The target was a group II intron maturase-specific domain-containing protein from Bacteroidaceae, or possibly one domain of it: MHKSSREAFTGFQPRISMKATTKIRATMRSWNLKSKSHTPLDCIAQMVNHILRGWINYYGKYGGKSFQKLLGYFDLLLARWAKVKYKTFRRKPMYVILKWLGNIADRNAVFYHWQIGLKPAKGTIKL

The starting binder was a 65-residue minibinder: MITRKEIEIEFAYLMRFFEFTKEEEERFRDYMEKVLERLRRGEISDEDAYDELFEKFFDIYDKRQ

This is the structural model for those sequences.
Amino acid sequence: MHKSSREAFTGFQPRISMKATTKIRATMRSWNLKSKSHTPLDCIAQMVNHILRGWINYYGKYGGKSFQKLLGYFDLLLARWAKVKYKTFRRKPMYVILKWLGNIADRNAVFYHWQIGLKPAKGTIKL
Amino acid sequence: MITRKEIEIEFAYLMRFFEFTKEEEERFRDYMEKVLERLRRGEISDEDAYDELFEKFFDIYDKRQ
């Protein structure tokens, strides 16, 4: 088991730098997905997929948990977009929306990270 | 209306997934109590409560790094 020694080796020293993760999150927030409630999901994917692919190709091999959290952060921003766009979600807990996104990713992985298996909450929120 | 318990469970999961430190979790829980009290009083909607909670959640997470 690699827990203690590997986590000490890879703990707060991720393969992707803190500066890079901060910049990536700032870029994701700059897309302001919450305000694009009139934009369909596949159009959002077309807008950002080349950027996601670039980050995944550069960081994905060595990024580990820190990079997985970045993609989870994006999926959470996407869940907020869905909550604004669809009236049926406005009074629903976020796990319902994340599960809905995970089901879409299973049927039609429009975002690059979904295509390689990095899907919203992995459909695993149990509440 | 979404219950207080459902909101608390959801954000506990999110804080675990994003690996909040004990200090970060305490800061967020203190904020969450204030928002949930305003929701209970009818001062904000559950949509507003979620917006406020996610803004604070992201603020805490972004500043850790």

The site was a largely helical surface on which the target's Tyr73, Leu76, Leu77 and Met94 lay among basic residues, including Arg25, Arg29, Lys34 and Arg80. The binder met it mainly with its first and third helices. All structures and binding outcomes described here came from computation, and none from experiment.

The first design changed glutamate 19 to alanine, and predicted recognition of the target was intact. This binder loop residue had formed salt bridges with the target's Lys65 and Lys69, whereas alanine only grazed Lys69. The ion pairs apparently contributed little, as is common where water competes for them. The starting design remained the running best.

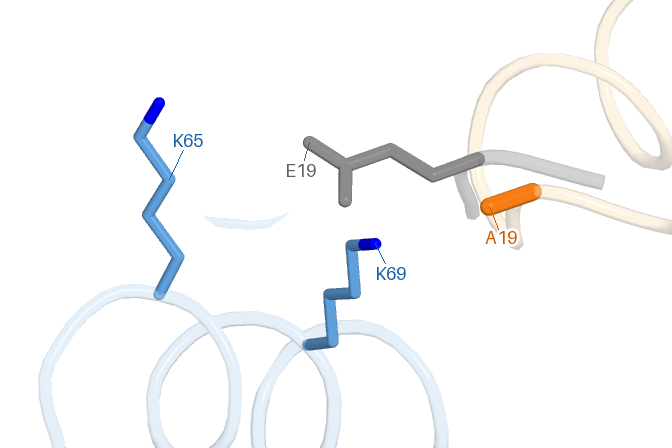
Glutamate 19 to alanine beside target Lys65 and Lys69, with the old side chain gray, the new one orange and target residues blue. In every panel, a dashed line is a polar contact in that particular model; a bond that most other predictions lack is treated as absent in the text.

The binder bearing glutamate 55 to phenylalanine was predicted to stick less well than the running best. From the third helix, the glutamate had paired with the target's Arg29, Lys34 and Arg80. The variant had no reliable modelled placement, plausibly because an uncharged ring could not balance this basic cluster.

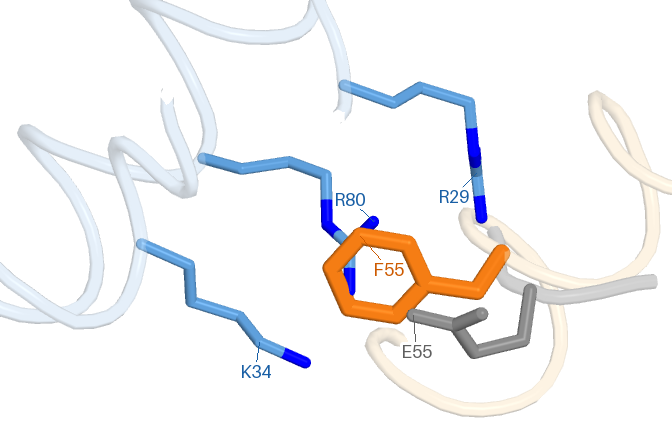
Glutamate 55 to phenylalanine, laid onto the earlier pose, with target Arg29, Lys34 and Arg80.

Relative to the running best, glutamate 19 to tyrosine was expected to bind worse. No dependable pose emerged. Since alanine had been tolerated, losing the salt bridges to target Lys65 and Lys69 was an insufficient explanation; the bulky ring may have suited the loop poorly.

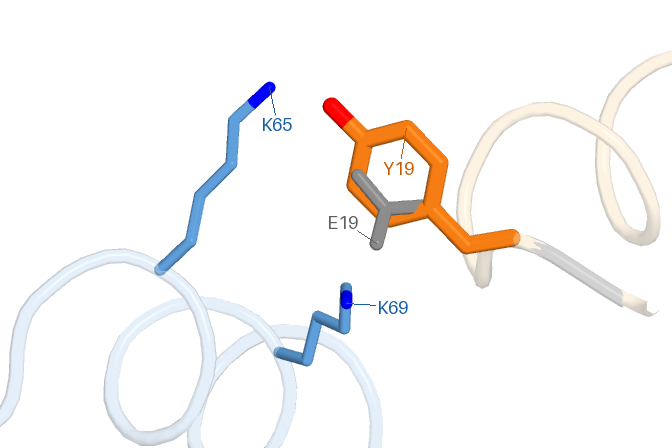
Glutamate 19 to tyrosine, superimposed on the earlier pose, with target Lys65 and Lys69.

In the aspartate 51 to isoleucine variant, computed recognition was poorer. The aspartate, in the third helix, had only brushed the target's Arg80, yet the variant could not be placed with confidence. That faint contact explained little, although a negative charge near a basic surface may help without close pairing.

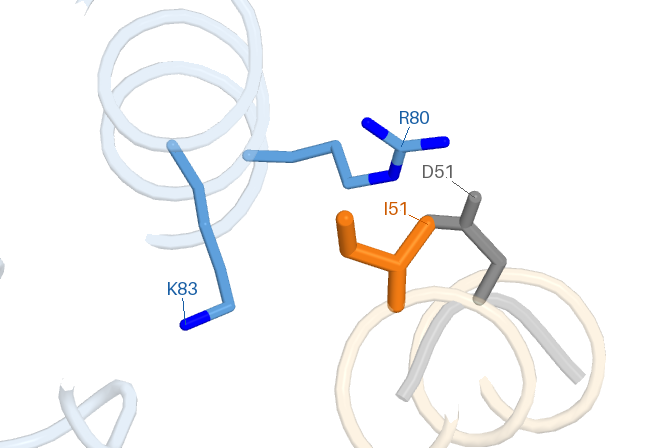
Aspartate 51 to isoleucine, with target Arg80 and Lys83.

The binder carrying tyrosine 13 to phenylalanine was predicted to hold the target better, and it became the running best. The tyrosine, in the first helix, had made no consistent contact, whereas phenylalanine rested against the target's Leu127. Removing the hydroxyl presumably made the ring a better nonpolar partner. Elsewhere, binder Tyr50 moved from target Lys83 to Met94, and binder Phe54 exchanged Met94 for Tyr73 and Leu77.

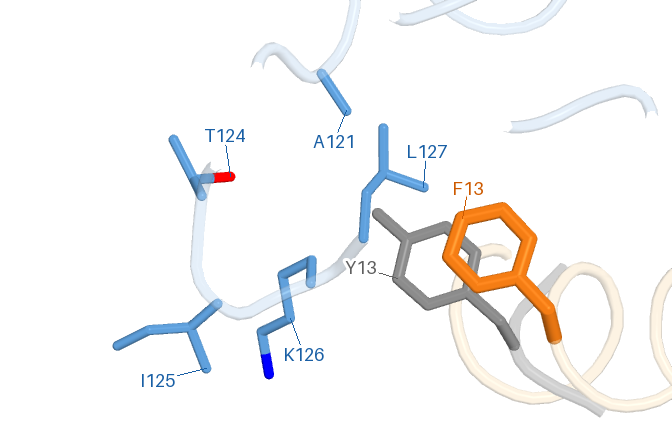
Tyrosine 13 to phenylalanine, with target Ala121 and Thr124 through Leu127.

Against this new running best, tyrosine 50 to isoleucine was expected to bind far worse. The ring had reached from the third helix to the target's Met94, and without it no convincing pose was found. A shorter, branched side chain probably could not cover the same surface, despite being hydrophobic.

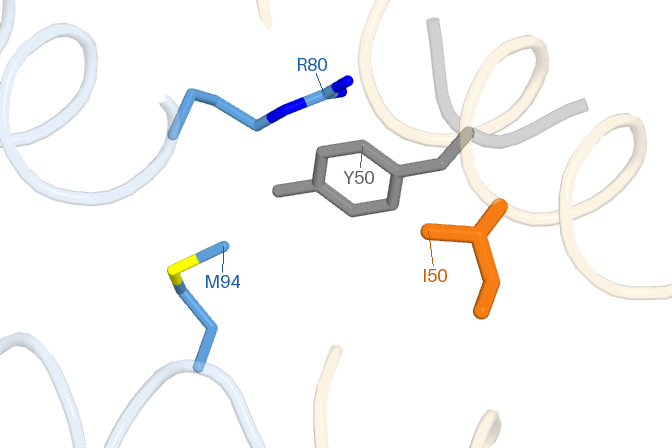
Tyrosine 50 to isoleucine, with target Arg80 and Met94.

With aspartate 51 to lysine, predicted recognition was far poorer. In the running best, this aspartate formed salt bridges with the target's Lys34 and Arg80. The variant's placement was uncertain, but reversing the charge would be expected to turn that attraction into repulsion.

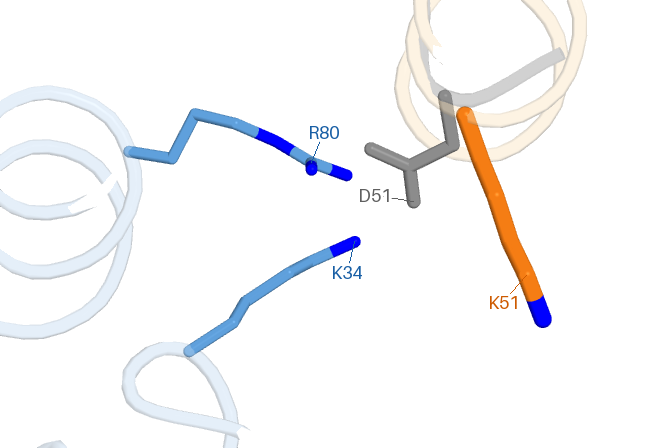
Aspartate 51 to lysine, laid onto the earlier pose, with target Lys34 and Arg80.

The binder bearing glutamate 10 to aspartate was modelled as sticking worse than the running best. The glutamate, in the first helix, had lain against the target's Pro93 and Met94 and hydrogen-bonded to the Met94 backbone. The variant gave no reliable pose. Its charge was unchanged, so the shorter side chain may have fallen short of that backbone in this setting.

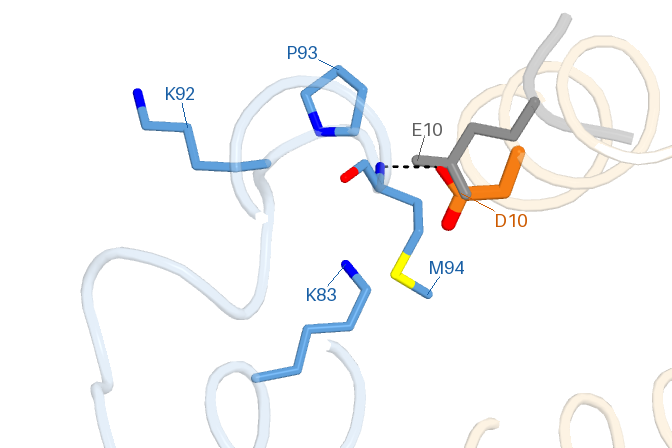
Glutamate 10 to aspartate, with target Lys83, Lys92, Pro93 and Met94.

Compared with the running best, tyrosine 61 to glutamate was predicted to bind worse. The ring, late in the third helix, had packed against the target's Arg25. Glutamate instead formed a salt bridge with Arg29 and a hydrogen bond with Tyr73, but the binder shifted, and its Tyr50 lost target Met94 while its Asp51 lost Lys34. The new polar contacts apparently did not repay those losses.

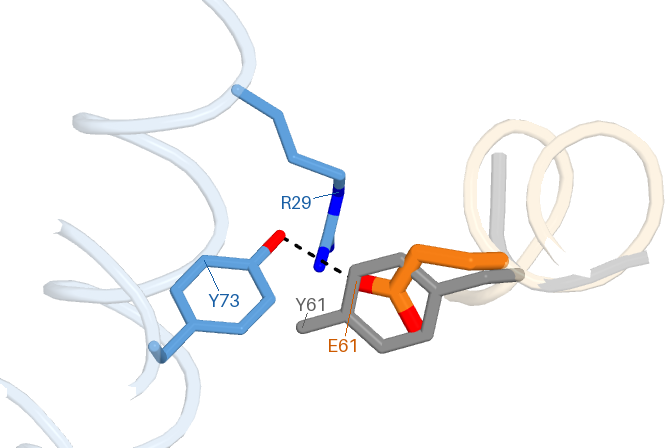
Tyrosine 61 to glutamate, with the old binder laid onto the new pose, beside target Arg29 and Tyr73.

In the glutamate 10 to arginine variant, computed recognition was far poorer, and no trustworthy pose remained. Arginine could not replace a carboxylate as a hydrogen-bond acceptor at the target's Met94 backbone. It would also have brought positive charge near target Lys92, and either effect could have contributed.

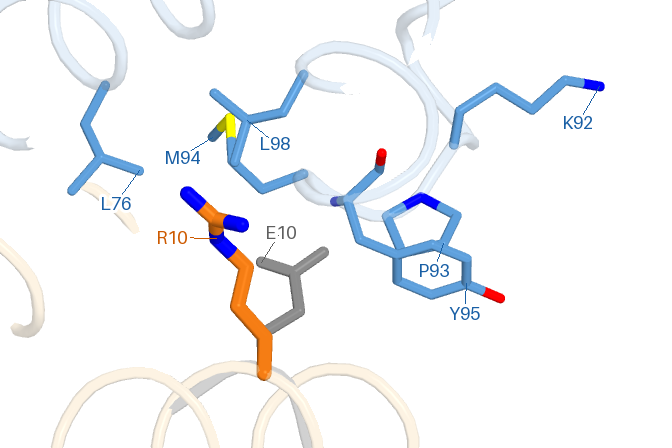
Glutamate 10 to arginine, superimposed on the earlier pose, with target Leu76, Lys92 through Tyr95, and Leu98.

The binder bearing leucine 14 to phenylalanine was expected to stick about as well as the running best. The larger side chain kept this first-helix position against the target's Leu76 and also reached Met94, while binder Phe54 lost target Tyr73. The patch seemed to accept either hydrophobic residue without rewarding bulk, and the mutation was not carried forward.

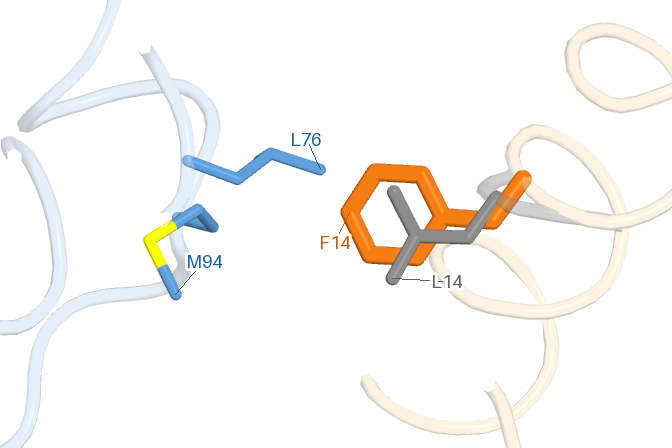
Leucine 14 to phenylalanine, with target Leu76 and Met94.

Relative to the running best, phenylalanine 54 to glutamine was predicted to bind worse. The ring had occupied the middle of the interface, against the target's Tyr73, Leu76, Leu77 and Arg80. Glutamine lay instead against Lys83 and Met94 in a shifted pose, and binder Leu14 lost target Leu76. A polar amide was probably a poor cover for this hydrophobic center.

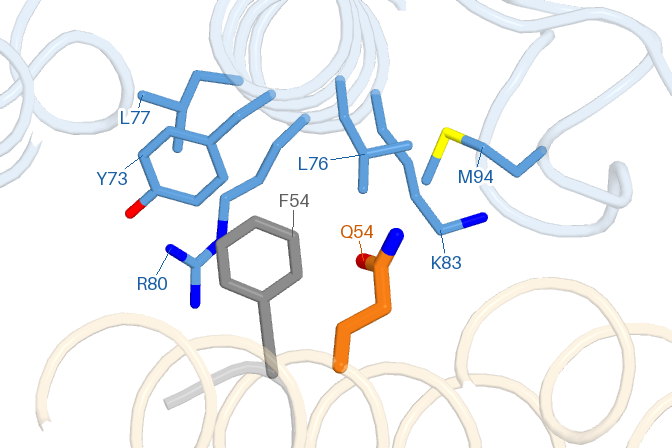
Phenylalanine 54 to glutamine, with target Tyr73, Leu76, Leu77, Arg80, Lys83 and Met94.

With phenylalanine 58 to asparagine, modelled recognition was far poorer. One helical turn beyond binder Phe54, this ring had packed against the target's Tyr73 and Leu76. The variant could not be docked confidently, consistent with a small polar residue leaving that surface uncovered.

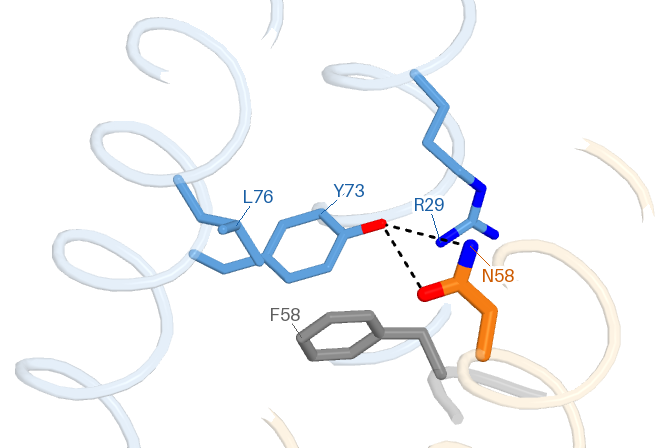
Phenylalanine 58 to asparagine, with target Arg29, Tyr73 and Leu76.

The binder carrying isoleucine 9 to aspartate was predicted to stick far worse than the running best, and had no credible pose. The isoleucine had made no lasting contact with the target, so the interface did not explain the result. Aspartate, a poor helix former, may have disturbed the first helix or its packing within the binder.

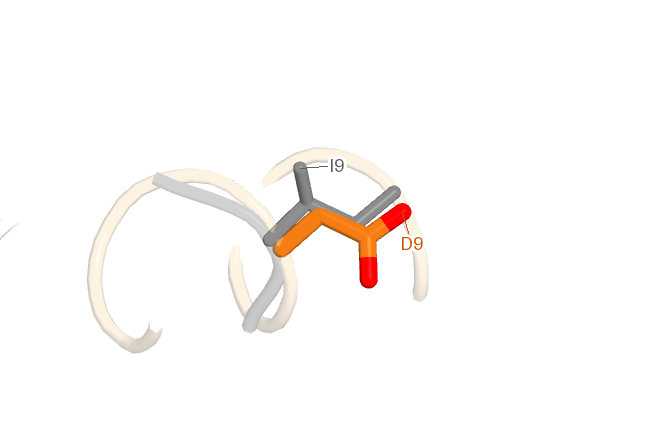
Isoleucine 9 to aspartate, with no target residue near enough to be drawn.

Against the running best, isoleucine 2 to threonine was expected to bind worse. From the binder's N-terminal loop, isoleucine had lightly touched the target's Lys83, Lys92 and Pro93; threonine kept no steady contact. The pose shifted, and binder Glu19 lost target Lys65 while binder Tyr50 lost Met94. Even a light hydrophobic contact may have helped to position the binder.

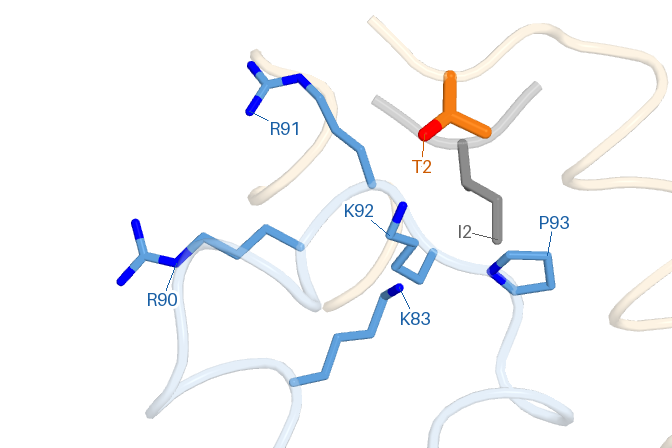
Isoleucine 2 to threonine, with target Lys83 and Arg90 through Pro93.

In the aspartate 51 to asparagine variant, predicted recognition was far poorer, with no dependable pose. Asparagine nearly preserved the shape but could not form the salt bridges to target Lys34 and Arg80. Together with the isoleucine and lysine results, this pointed to a need for the negative charge itself.

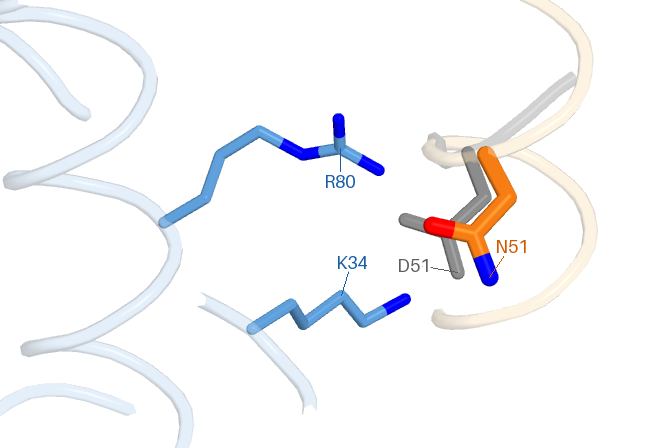
Aspartate 51 to asparagine, laid onto the earlier pose, with target Lys34 and Arg80.

The binder bearing phenylalanine 58 to leucine was predicted to stick better, and it became the running best, retaining Phe13. Leucine kept the target's Tyr73 and exchanged Leu76 for Leu77 and Arg29. Nearby, binder Glu55 gained a salt bridge with target Arg29, and binder Phe54 moved toward Met94. Unlike asparagine, leucine preserved the nonpolar character, and its smaller size may have let the helix settle more closely.

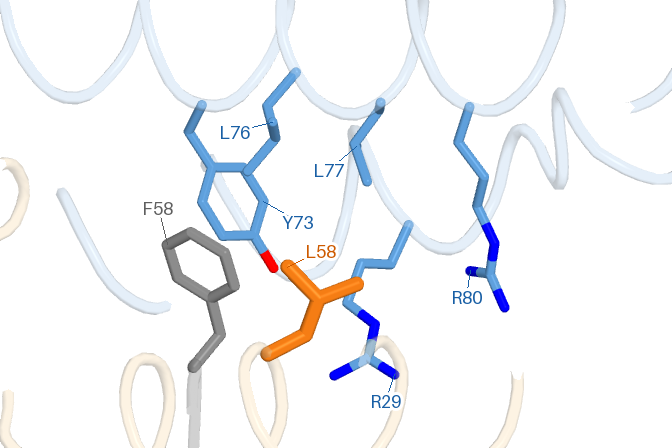
Phenylalanine 58 to leucine, with target Arg29, Tyr73, Leu76, Leu77 and Arg80.

Relative to this running best, glutamate 10 to aspartate was predicted to bind far better, and it was carried forward. Aspartate kept the packing on target Pro93 and Met94 and the backbone hydrogen bond. Along the same helix, binder Glu6 gained a salt bridge with target Arg91, while binder Phe13 and Leu14 reached Tyr95 and Met94, respectively. The shorter side chain may have drawn the helix toward the target. The same mutation had been unfavorable when the binder still had Phe58, so its effect appeared to depend on packing in another helix.

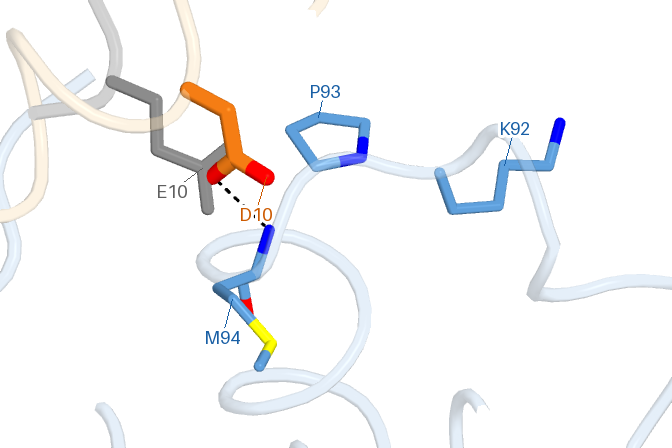
Glutamate 10 to aspartate, with target Lys92, Pro93 and Met94.

With glutamate 55 to aspartate, computed recognition was poorer. Aspartate kept the salt bridges to target Arg29 and Lys34 and added Arg80, but binder Phe18, Tyr50 and Phe54 lost their packing on target Gly72, Arg80 and Leu77, respectively. Shortening the link may have pulled the hydrophobic face out of position, which would mean that reach mattered here as well as charge.

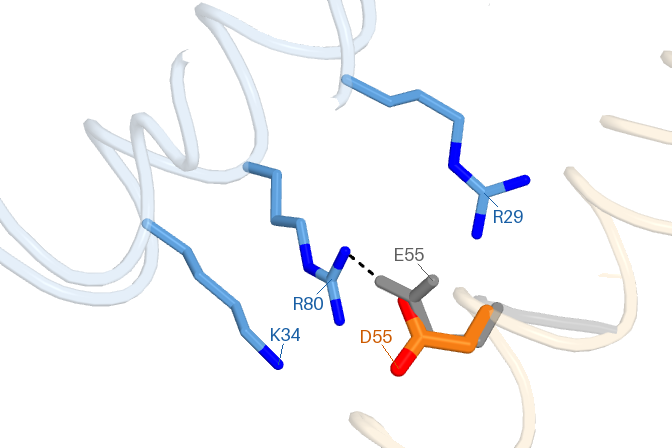
Glutamate 55 to aspartate, with target Arg29, Lys34 and Arg80.

The best design overall combined tyrosine 13 to phenylalanine, phenylalanine 58 to leucine and glutamate 10 to aspartate. It was predicted to bind far better than the start, through a confidently modelled interface.

Its sequence was: MITRKEIEIDFAFLMRFFEFTKEEEERFRDYMEKVLERLRRGEISDEDAYDELFEKFLDIYDKRQ

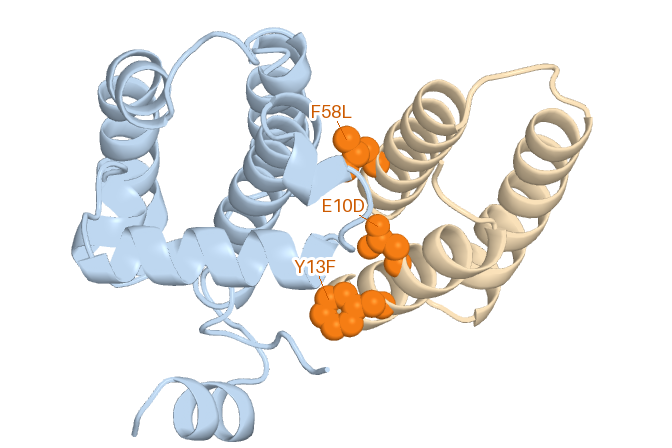
The final complex, with the target pale blue, the binder pale orange and side chains that differ from the start as orange spheres.

The predictions favored a hydrophobic center bordered by well-placed acids. Over the target's Tyr73, Leu76, Leu77 and Met94, the binder did best with phenylalanine at 54 and leucine at 58, while position 14 accepted leucine or phenylalanine. Its flanking rings were Phe13, Tyr50 and Tyr61, which lay against target Tyr95, Arg80 and Arg25, respectively. The target's Arg29, Lys34 and Arg80 called for aspartate at binder position 51 and glutamate at 55. The target's Met94 backbone called for a carboxylate at binder position 10, preferably aspartate once Leu58 was present.

The same predictions argued against polar residues at binder positions 54 and 58, loss of the rings at 50 and 61, neutral or positive residues at 51, and arginine at 10. They also favored keeping the binder's Ile2 and Ile9 despite their slight or absent contacts, and avoiding tyrosine at 19, where alanine was tolerated. An added salt bridge was no sure gain when the surrounding packing gave way.